# A minibinder for the citrate lyase acyl carrier protein

Our target was the bacterial citrate lyase acyl carrier protein.

Target sequence: MELKKAAMAGTVESSDAQITVEPGTNGIELNIESSVIQQYGRQIKAVVLETLKKLDVKNAKVSVVDKGALDCTLKARVEGAVFRSINDDPDTPNPWEVL

Starting binder sequence: LKLLEKLLHRVVYWVDTIPALTPKATAKLNKGFRKVNRLVKKIKATPKNRRKNWRQAARIMGKMLKTLYKYASKNFKKMVKMAQKLLKKVRHSS

Backbone model:
């Protein structure tokens, strides 16, 4: 899956995360800022990378600003940003929603 | 607890992806799910007030699902309705 445009999902509010994605050419370039980076930085990175892999995103510049989001929120925001970046049909459900 | 997290995942994704949501509705939904996030964190951290916190999280989730249903397109409306039914069943069987 190739990203088509820069897109953003989420907020910088408490218990949320803001995800920005951009088209890339050199794999996944990930930048993470988090209020809990010392305790959860590896977990945040793992959730983001796992979500991008499940979506088959091979090239992207990804920026994360985490304010203590639950993993399920973080995952959803990554999915939302990717969807907005590829936005070919806004009525098409996320293909993983059937899980 | 796992059900609430699955519903929260879907709700947050739907807030980001349903095109008919107004900026005002989006802001209200974002505020609501952040509150549910905080309640889920409390439930995971301590058994104290777990049932109370769960019921409050479920109530807020129900309100958010009603809002999402109102704005959902044909493709999303069926999924939102299933989520509403599942949440109602879990609240009743507690």
């Amino acid at each position: 899956m190739e990203l088509k445009k820069a897109a953003m999902a989420g907020t910088v509010e408490s218990s949320d995360a803001q995800i920005t994605v951009e088209p890339g050419t050199n794999g996944i370039e990930l930048n993470i800022e988090s209020s809990v980076i010392q305790q959860y930085g590896r977990q945040i990175k793992a959730v983001v990378l796992e979500t991008l892999k499940k979506l088959d995103v091979k090239n992207a510049k990804v920026s994360v600003v985490d304010k203590g989001a639950l993993d399920c929120t973080l995952k959803a925001r990554v999915e939302g940003a990717v969807f907005r970046s590829i936005n070919d049909d806004p009525d098409t459900p996320n293909p993983w929603e059937v899980l | 607890l796992k059900l609430l997290e699955k519903l929260l995942h879907r709700v947050v994704y739907w807030v980001d992806t349903i095109p008919a949501l107004t900026p005002k509705a989006t802001a209200k939904l974002n505020k609501g799910f952040r509150k549910v996030n905080r309640l889920v964190k409390k439930i995971k951290a301590t058994p104290k007030n777990r049932r109370k916190n769960w019921r409050q999280a479920a109530r807020i989730m129900g309100k958010m699902l009603k809002t999402l249903y109102k704005y959902a397109s044909k493709n999303f409306k069926k999924m939102v309705k299933m989520a509403q039914k599942l949440l109602k069943k879990v609240r009743h069987s507690s």

Every structure and every change in binding described here came from a computational model, and none was measured.

## The first helix and its neighbors

We began on the binder's first helix, with tryptophan 14 to leucine. The tryptophan had hydrogen-bonded to target Glu97. With this substitution, the binder was predicted to bind more readily. Leu14 lay against target Trp96, as did binder Arg10 and Met79. The smaller side chain probably let a nonpolar cluster form around that ring, and it was carried forward.

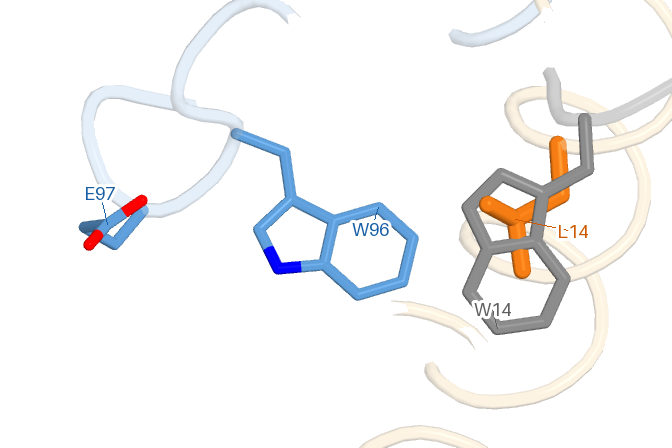
Tryptophan 14 to leucine near target Trp96 and Glu97, with the old side chain gray, the new one orange and target residues blue. These views use one predicted model apiece and draw its polar contacts as dashes; a bond that most other predictions lack is treated as absent in the text.

Next came proline 19 to serine with asparagine 37 to glutamate. The loop proline had rested on target Pro90, while the second-helix asparagine met target Ser15, Leu70 and Thr73. The predicted outcome was essentially no change, and neither was kept. Ser19 had no lasting contact, but Glu37 retained the asparagine's partners, perhaps explaining the tolerance.

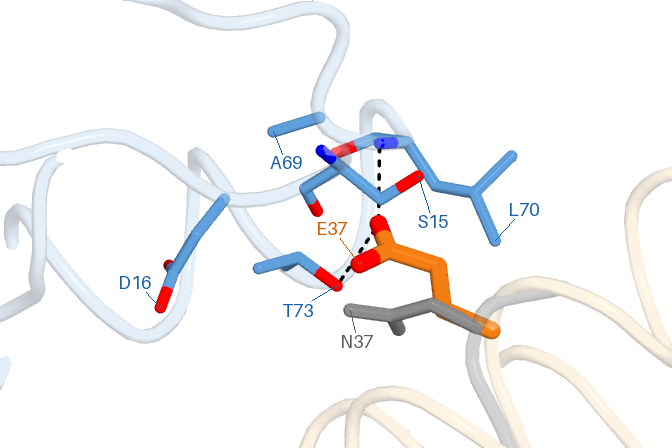
Asparagine 37 to glutamate beside target Ser15, Leu70 and Thr73.

Another variant combined histidine 9 to glutamate with phenylalanine 76 to lysine. The histidine had touched target Ala76 and hydrogen-bonded to Glu79; the fourth-helix phenylalanine lay on target Asp91 and Pro93. The model said the interface strengthened, and both were kept. Glu9 reached target Lys75, whose positive charge may have offset repulsion from Glu79. Binder Lys76 only grazed the target.

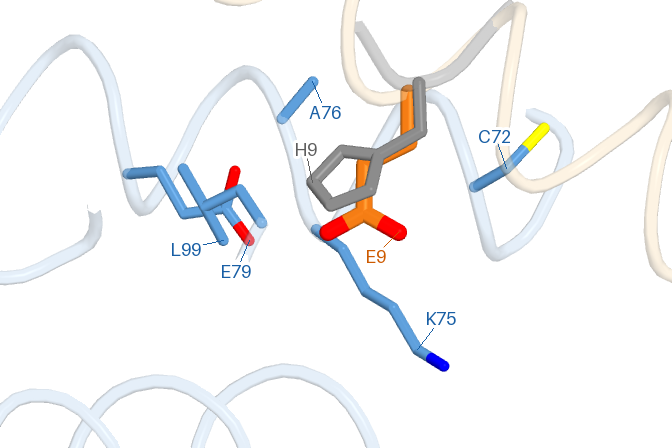
Histidine 9 to glutamate beside target Lys75, Ala76 and Glu79.

On the second helix, phenylalanine 33 to isoleucine replaced a ring that sat against target Asp16 and Thr73. Predicted association was on par with the best design so far, so the phenylalanine stayed. Ile33 merely brushed target Thr73 and Arg77, suggesting that the ring was dispensable or that contacts gained elsewhere compensated.

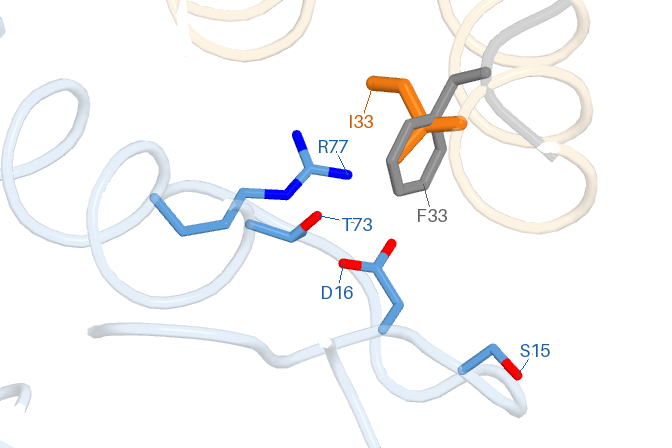
Phenylalanine 33 to isoleucine near target Asp16, Thr73 and Arg77.

Then we had leucine 8 to methionine with lysine 76 to phenylalanine. The leucine had touched target Cys72, and the lysine had skimmed target Phe83, Pro90 and Asn94. The model's call was weaker binding, and the pair was dropped. Met8 added target Leu70 and Phe76 settled on target Phe83 and Pro90, so the new packing did not explain the decline.

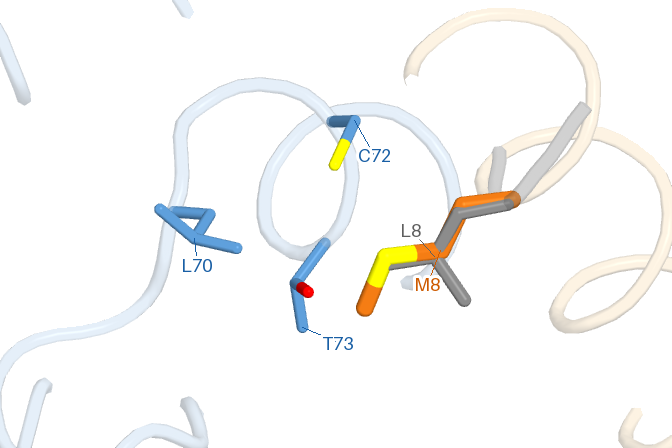
Leucine 8 to methionine near target Leu70 and Cys72.

## Around target Glu79 and Asn94

Tyrosine 13 to tryptophan came with asparagine 37 to glutamine. The tyrosine had lain across target Glu79, Gly80, Phe83 and Trp96 and hydrogen-bonded to Asn94; the asparagine bonded to the backbone of target Ser15. The prediction placed this variant below the best design so far. Gln37 kept its bond, but Trp13 lost Asn94, and binder Thr17 and Pro19 lost their packing. The larger ring may have crowded this region.

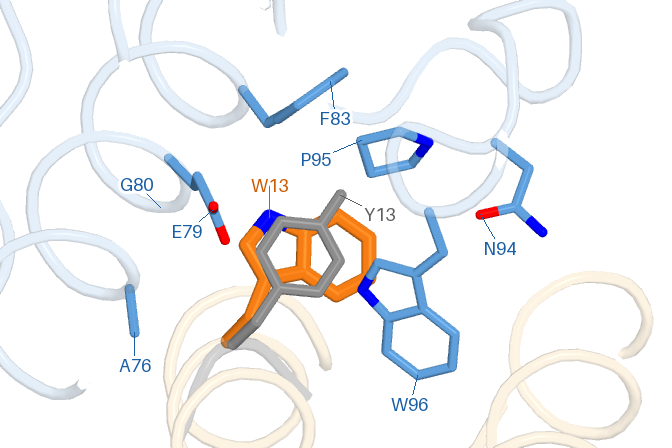
Tyrosine 13 to tryptophan among target Glu79, Phe83, Pro95 and Trp96.

Tyrosine 13 to asparagine replaced the same ring, while proline 19 to methionine changed the residue resting on target Pro90. The binder was now expected to bind more readily, and both were carried forward. Asn13 hydrogen-bonded to target Glu79, Asn94 and Trp96, while Met19 stayed on Pro90. Binder Arg10 and Thr17 gained hydrogen bonds too. A small amide plausibly suited these polar groups, though the methionine may have contributed.

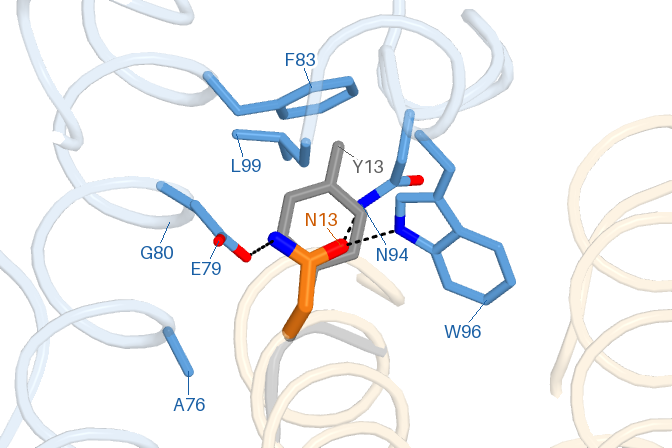
Tyrosine 13 to asparagine among target Glu79, Asn94 and Trp96.

## The target's helix and Trp96

Glutamate 5 to lysine was paired with arginine 10 to methionine. The glutamate had touched target Cys72; the arginine lay on target Trp96 and hydrogen-bonded to its backbone. The computed outcome was a large decline. Both new residues kept the packing, but methionine's side chain could not donate that bond. This loss, the altered charges, or both could have been responsible.

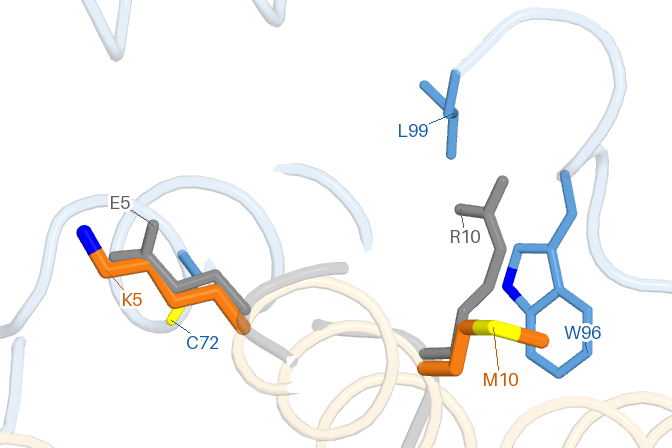
Arginine 10 to methionine and glutamate 5 to lysine, with target Cys72 and Trp96.

Farther along came valine 12 to aspartate and aspartate 16 to glutamine. The valine had nestled against target Ala76 and Arg77. Binder Asp16 formed a salt bridge with that arginine and a backbone hydrogen bond to target Arg84. According to the model, the interface weakened greatly. Gln16 gained hydrogen bonds but lost the salt bridge, and Asp12 put a charge against nonpolar Ala76. Both were plausible costs.

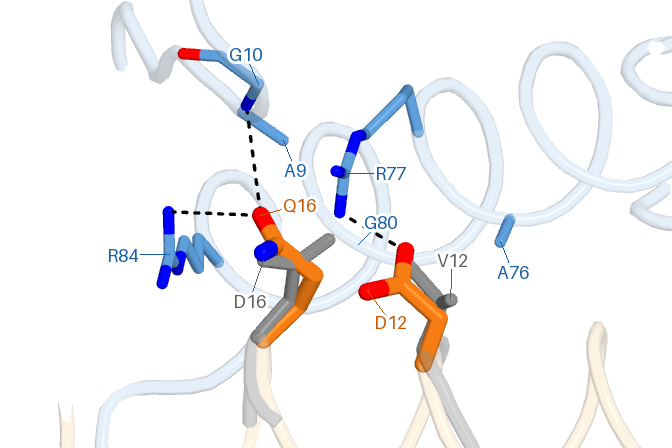
Aspartate 16 to glutamine and valine 12 to aspartate near target Ala76, Arg77 and Arg84.

The next variant carried leucine 14 to tryptophan and phenylalanine 33 to asparagine. The leucine had contacted target Trp96, and the phenylalanine target Asp16 and Thr73. Predicted association was strongly disfavored relative to the best design so far. Trp14 returned to target Glu97, Asn33 bonded to Thr73, and several contacts around Trp96 disappeared. That fitted the earlier preference for leucine, although Asn33 may have added to the loss.

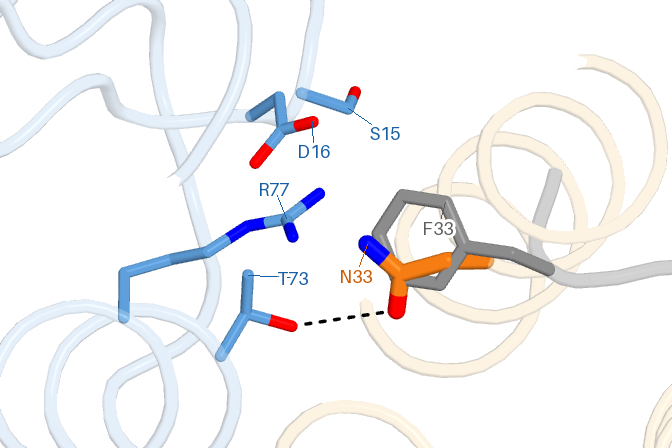
Phenylalanine 33 to asparagine near target Asp16 and Thr73.

On the fourth helix, methionine 82 to lysine alone altered another neighbor of target Trp96. The model called binding much weaker. Lys82 left the ring and only grazed target Leu99, while binder Arg10 and Asn13 lost their hydrogen bonds to Trp96. A charge apparently fitted poorly in this nonpolar cluster.

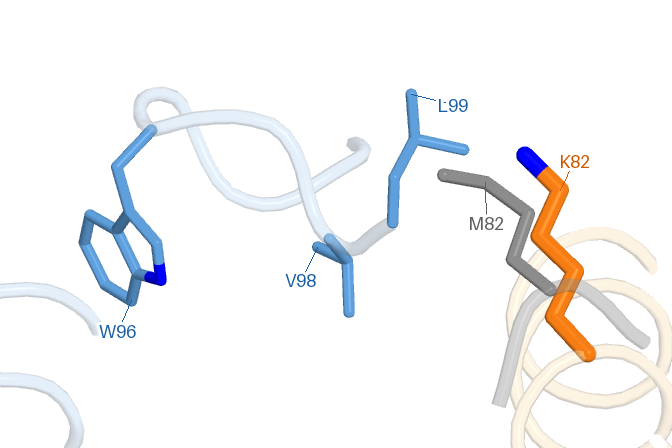
Methionine 82 to lysine near target Trp96 and Leu99.

Lysine 6 to methionine came with arginine 10 to tryptophan. The lysine had scarcely reached target Leu99, whereas the arginine held target Trp96 through packing and a hydrogen bond. The calculation put this variant far below the best design so far. Met6 found no stable partner, and Trp10 touched Trp96 without the bond, again suggesting that packing alone could not replace arginine.

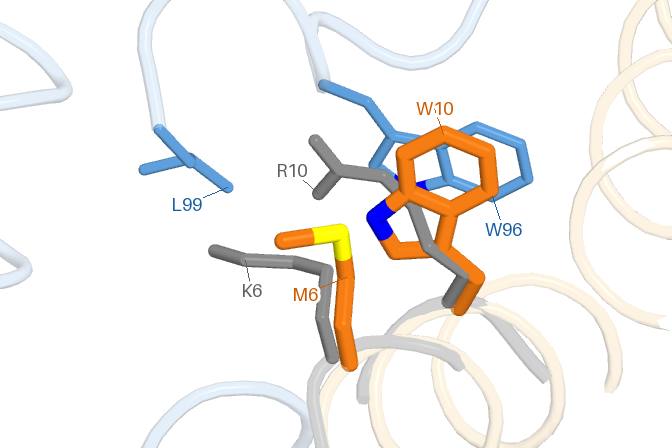
Arginine 10 to tryptophan and lysine 6 to methionine, with target Trp96 and Leu99.

## The loops at target Leu70 and Asp91

Leucine 8 to serine and lysine 44 to threonine shortened side chains that had touched target Cys72 and Leu70, respectively. This binder was predicted to bind less readily. Ser8 hardly reached Cys72, and Thr44 made no consistent contact. Both were probably too short to cover this patch.

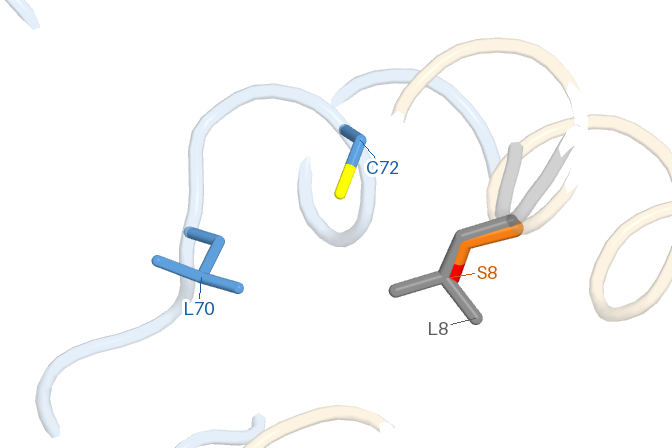
Leucine 8 to serine near target Leu70 and Cys72.

Then came threonine 17 to glutamine with asparagine 75 to isoleucine. The threonine had touched target Phe83 and hydrogen-bonded to Asn94; the asparagine bonded to target Asp91 and lay on Pro93. The result was a steep decline in predicted binding. Gln17 traded Asn94 for the backbone of target Gly80, and Ile75 kept only the packing. Losing polar links to the target's loop was the likely cost.

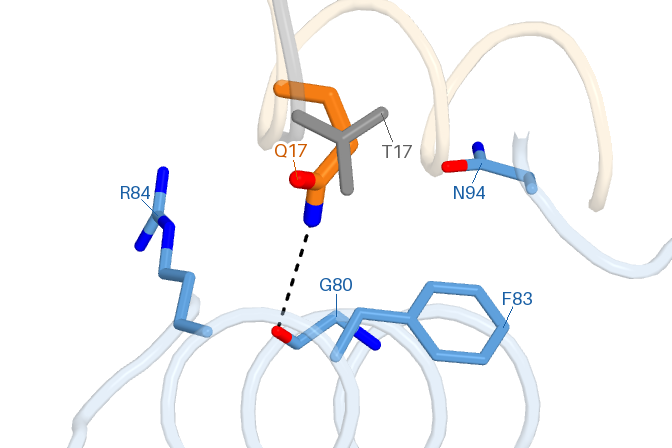
Threonine 17 to glutamine among target Gly80, Phe83 and Asn94.

## The helical face from target Cys72 to Arg84

Glutamate 9 to histidine was tried alone. The glutamate had sat against target Lys75 and Ala76, close to the like charge of Glu79. The model said the interface weakened. His9 hydrogen-bonded to Glu79, yet binder Asn13, Lys44 and Ala83 lost contacts. Glutamate was thus favored in its own right, perhaps because it complemented Lys75.

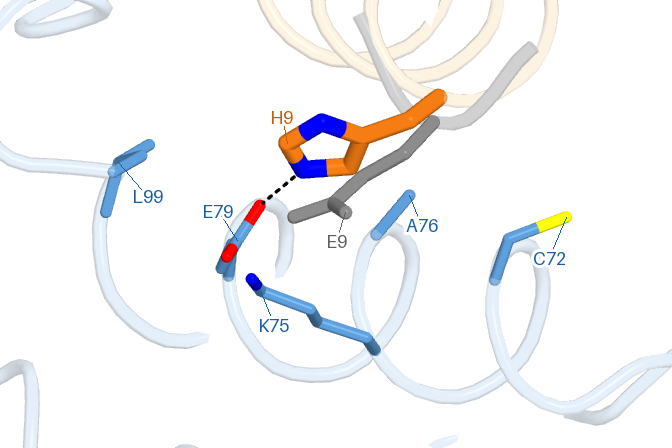
Glutamate 9 to histidine beside target Lys75, Ala76 and Glu79.

Valine 12 to leucine and lysine 44 to arginine followed. The valine had contacted target Ala76 and Arg77, and the lysine target Leu70. Modelled association was about level with the best design so far, and neither was kept. Leu12 added target Thr73, while Arg44 drew back from Leu70. Position 12 seemed to have room for a larger nonpolar group.

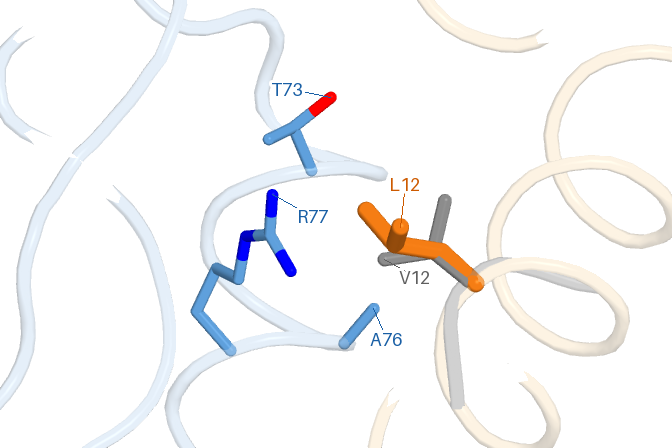
Valine 12 to leucine beside target Thr73, Ala76 and Arg77.

Glutamate 9 to tryptophan was combined with asparagine 13 to phenylalanine. The glutamate had touched target Lys75, Ala76 and Glu79, and the asparagine had bonded to target Glu79, Asn94 and Trp96. The computed call was far weaker binding. Both rings lay against the target, and Trp9 bonded to Glu79, but position 13's hydrogen bonds vanished, along with those of binder Arg10 and Thr17. Added bulk apparently could not replace that network.

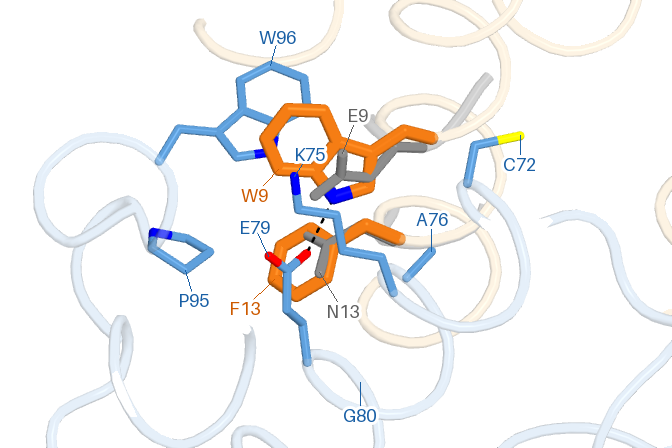
Glutamate 9 to tryptophan and asparagine 13 to phenylalanine near target Lys75, Glu79 and Trp96.

Glutamate 5 to leucine came with aspartate 16 to lysine. The glutamate had touched target Cys72, and the aspartate had paired with target Arg77. The prediction ranked this variant far below the best design so far. The model could not place the binder reliably, so its contacts were unknown. Repulsion between Lys16 and the target's arginines was one possible cause.

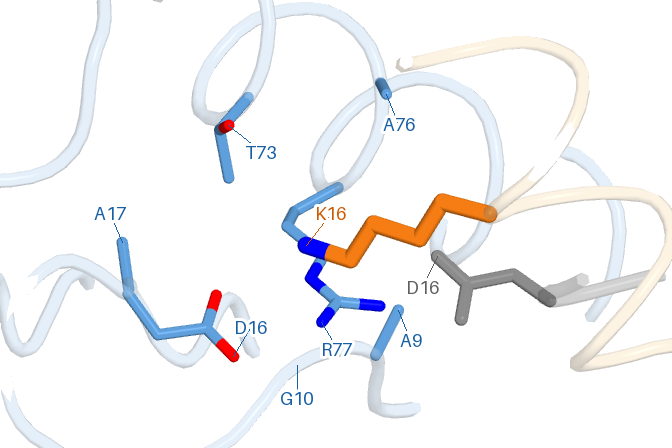
Aspartate 16 to lysine near target Thr73, Ala76 and Arg77, with the variant laid onto the earlier design's pose.

## The whole interface

The best design overall carried tryptophan 14 to leucine, histidine 9 to glutamate, phenylalanine 76 to lysine, tyrosine 13 to asparagine and proline 19 to methionine. Its predicted binding was far better than the start's, and its interface was modelled with confidence.

Final binder sequence: LKLLEKLLERVVNLVDTIMALTPKATAKLNKGFRKVNRLVKKIKATPKNRRKNWRQAARIMGKMLKTLYKYASKNKKKMVKMAQKLLKKVRHSS

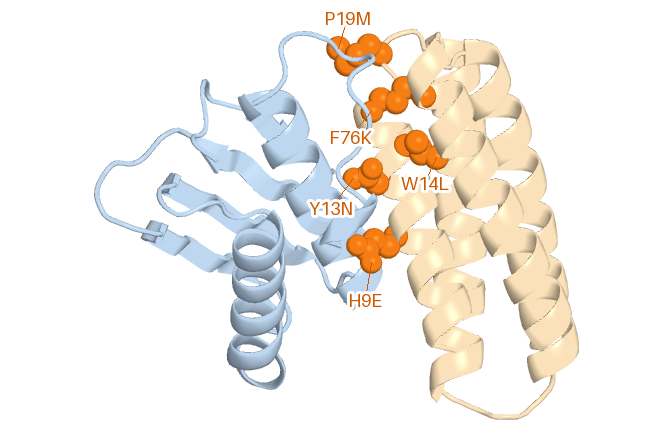
The final complex, with the target pale blue, the binder pale orange and side chains that differ from the start as orange spheres.

So what did this target want from a binder? The predictions favored a nonpolar surround for target Trp96, with single substitutions supporting binder Leu14 and Met82. They also favored glutamate over histidine at position 9, beside target Lys75.

Paired substitutions pointed, less directly, to polar links: a small amide at binder position 13, arginine at 10, an acid at 16 facing target Arg77, and Thr17 and Asn75 bonding to the target's loop. They likewise suggested nonpolar side chains at 8 and 12, while positions 19, 33 and 37 tolerated some change.

The predictions went against variants that put a charge at binder position 12 or 82, tryptophan at 14 or large rings at 13, or that removed Arg10 or the acid at 16.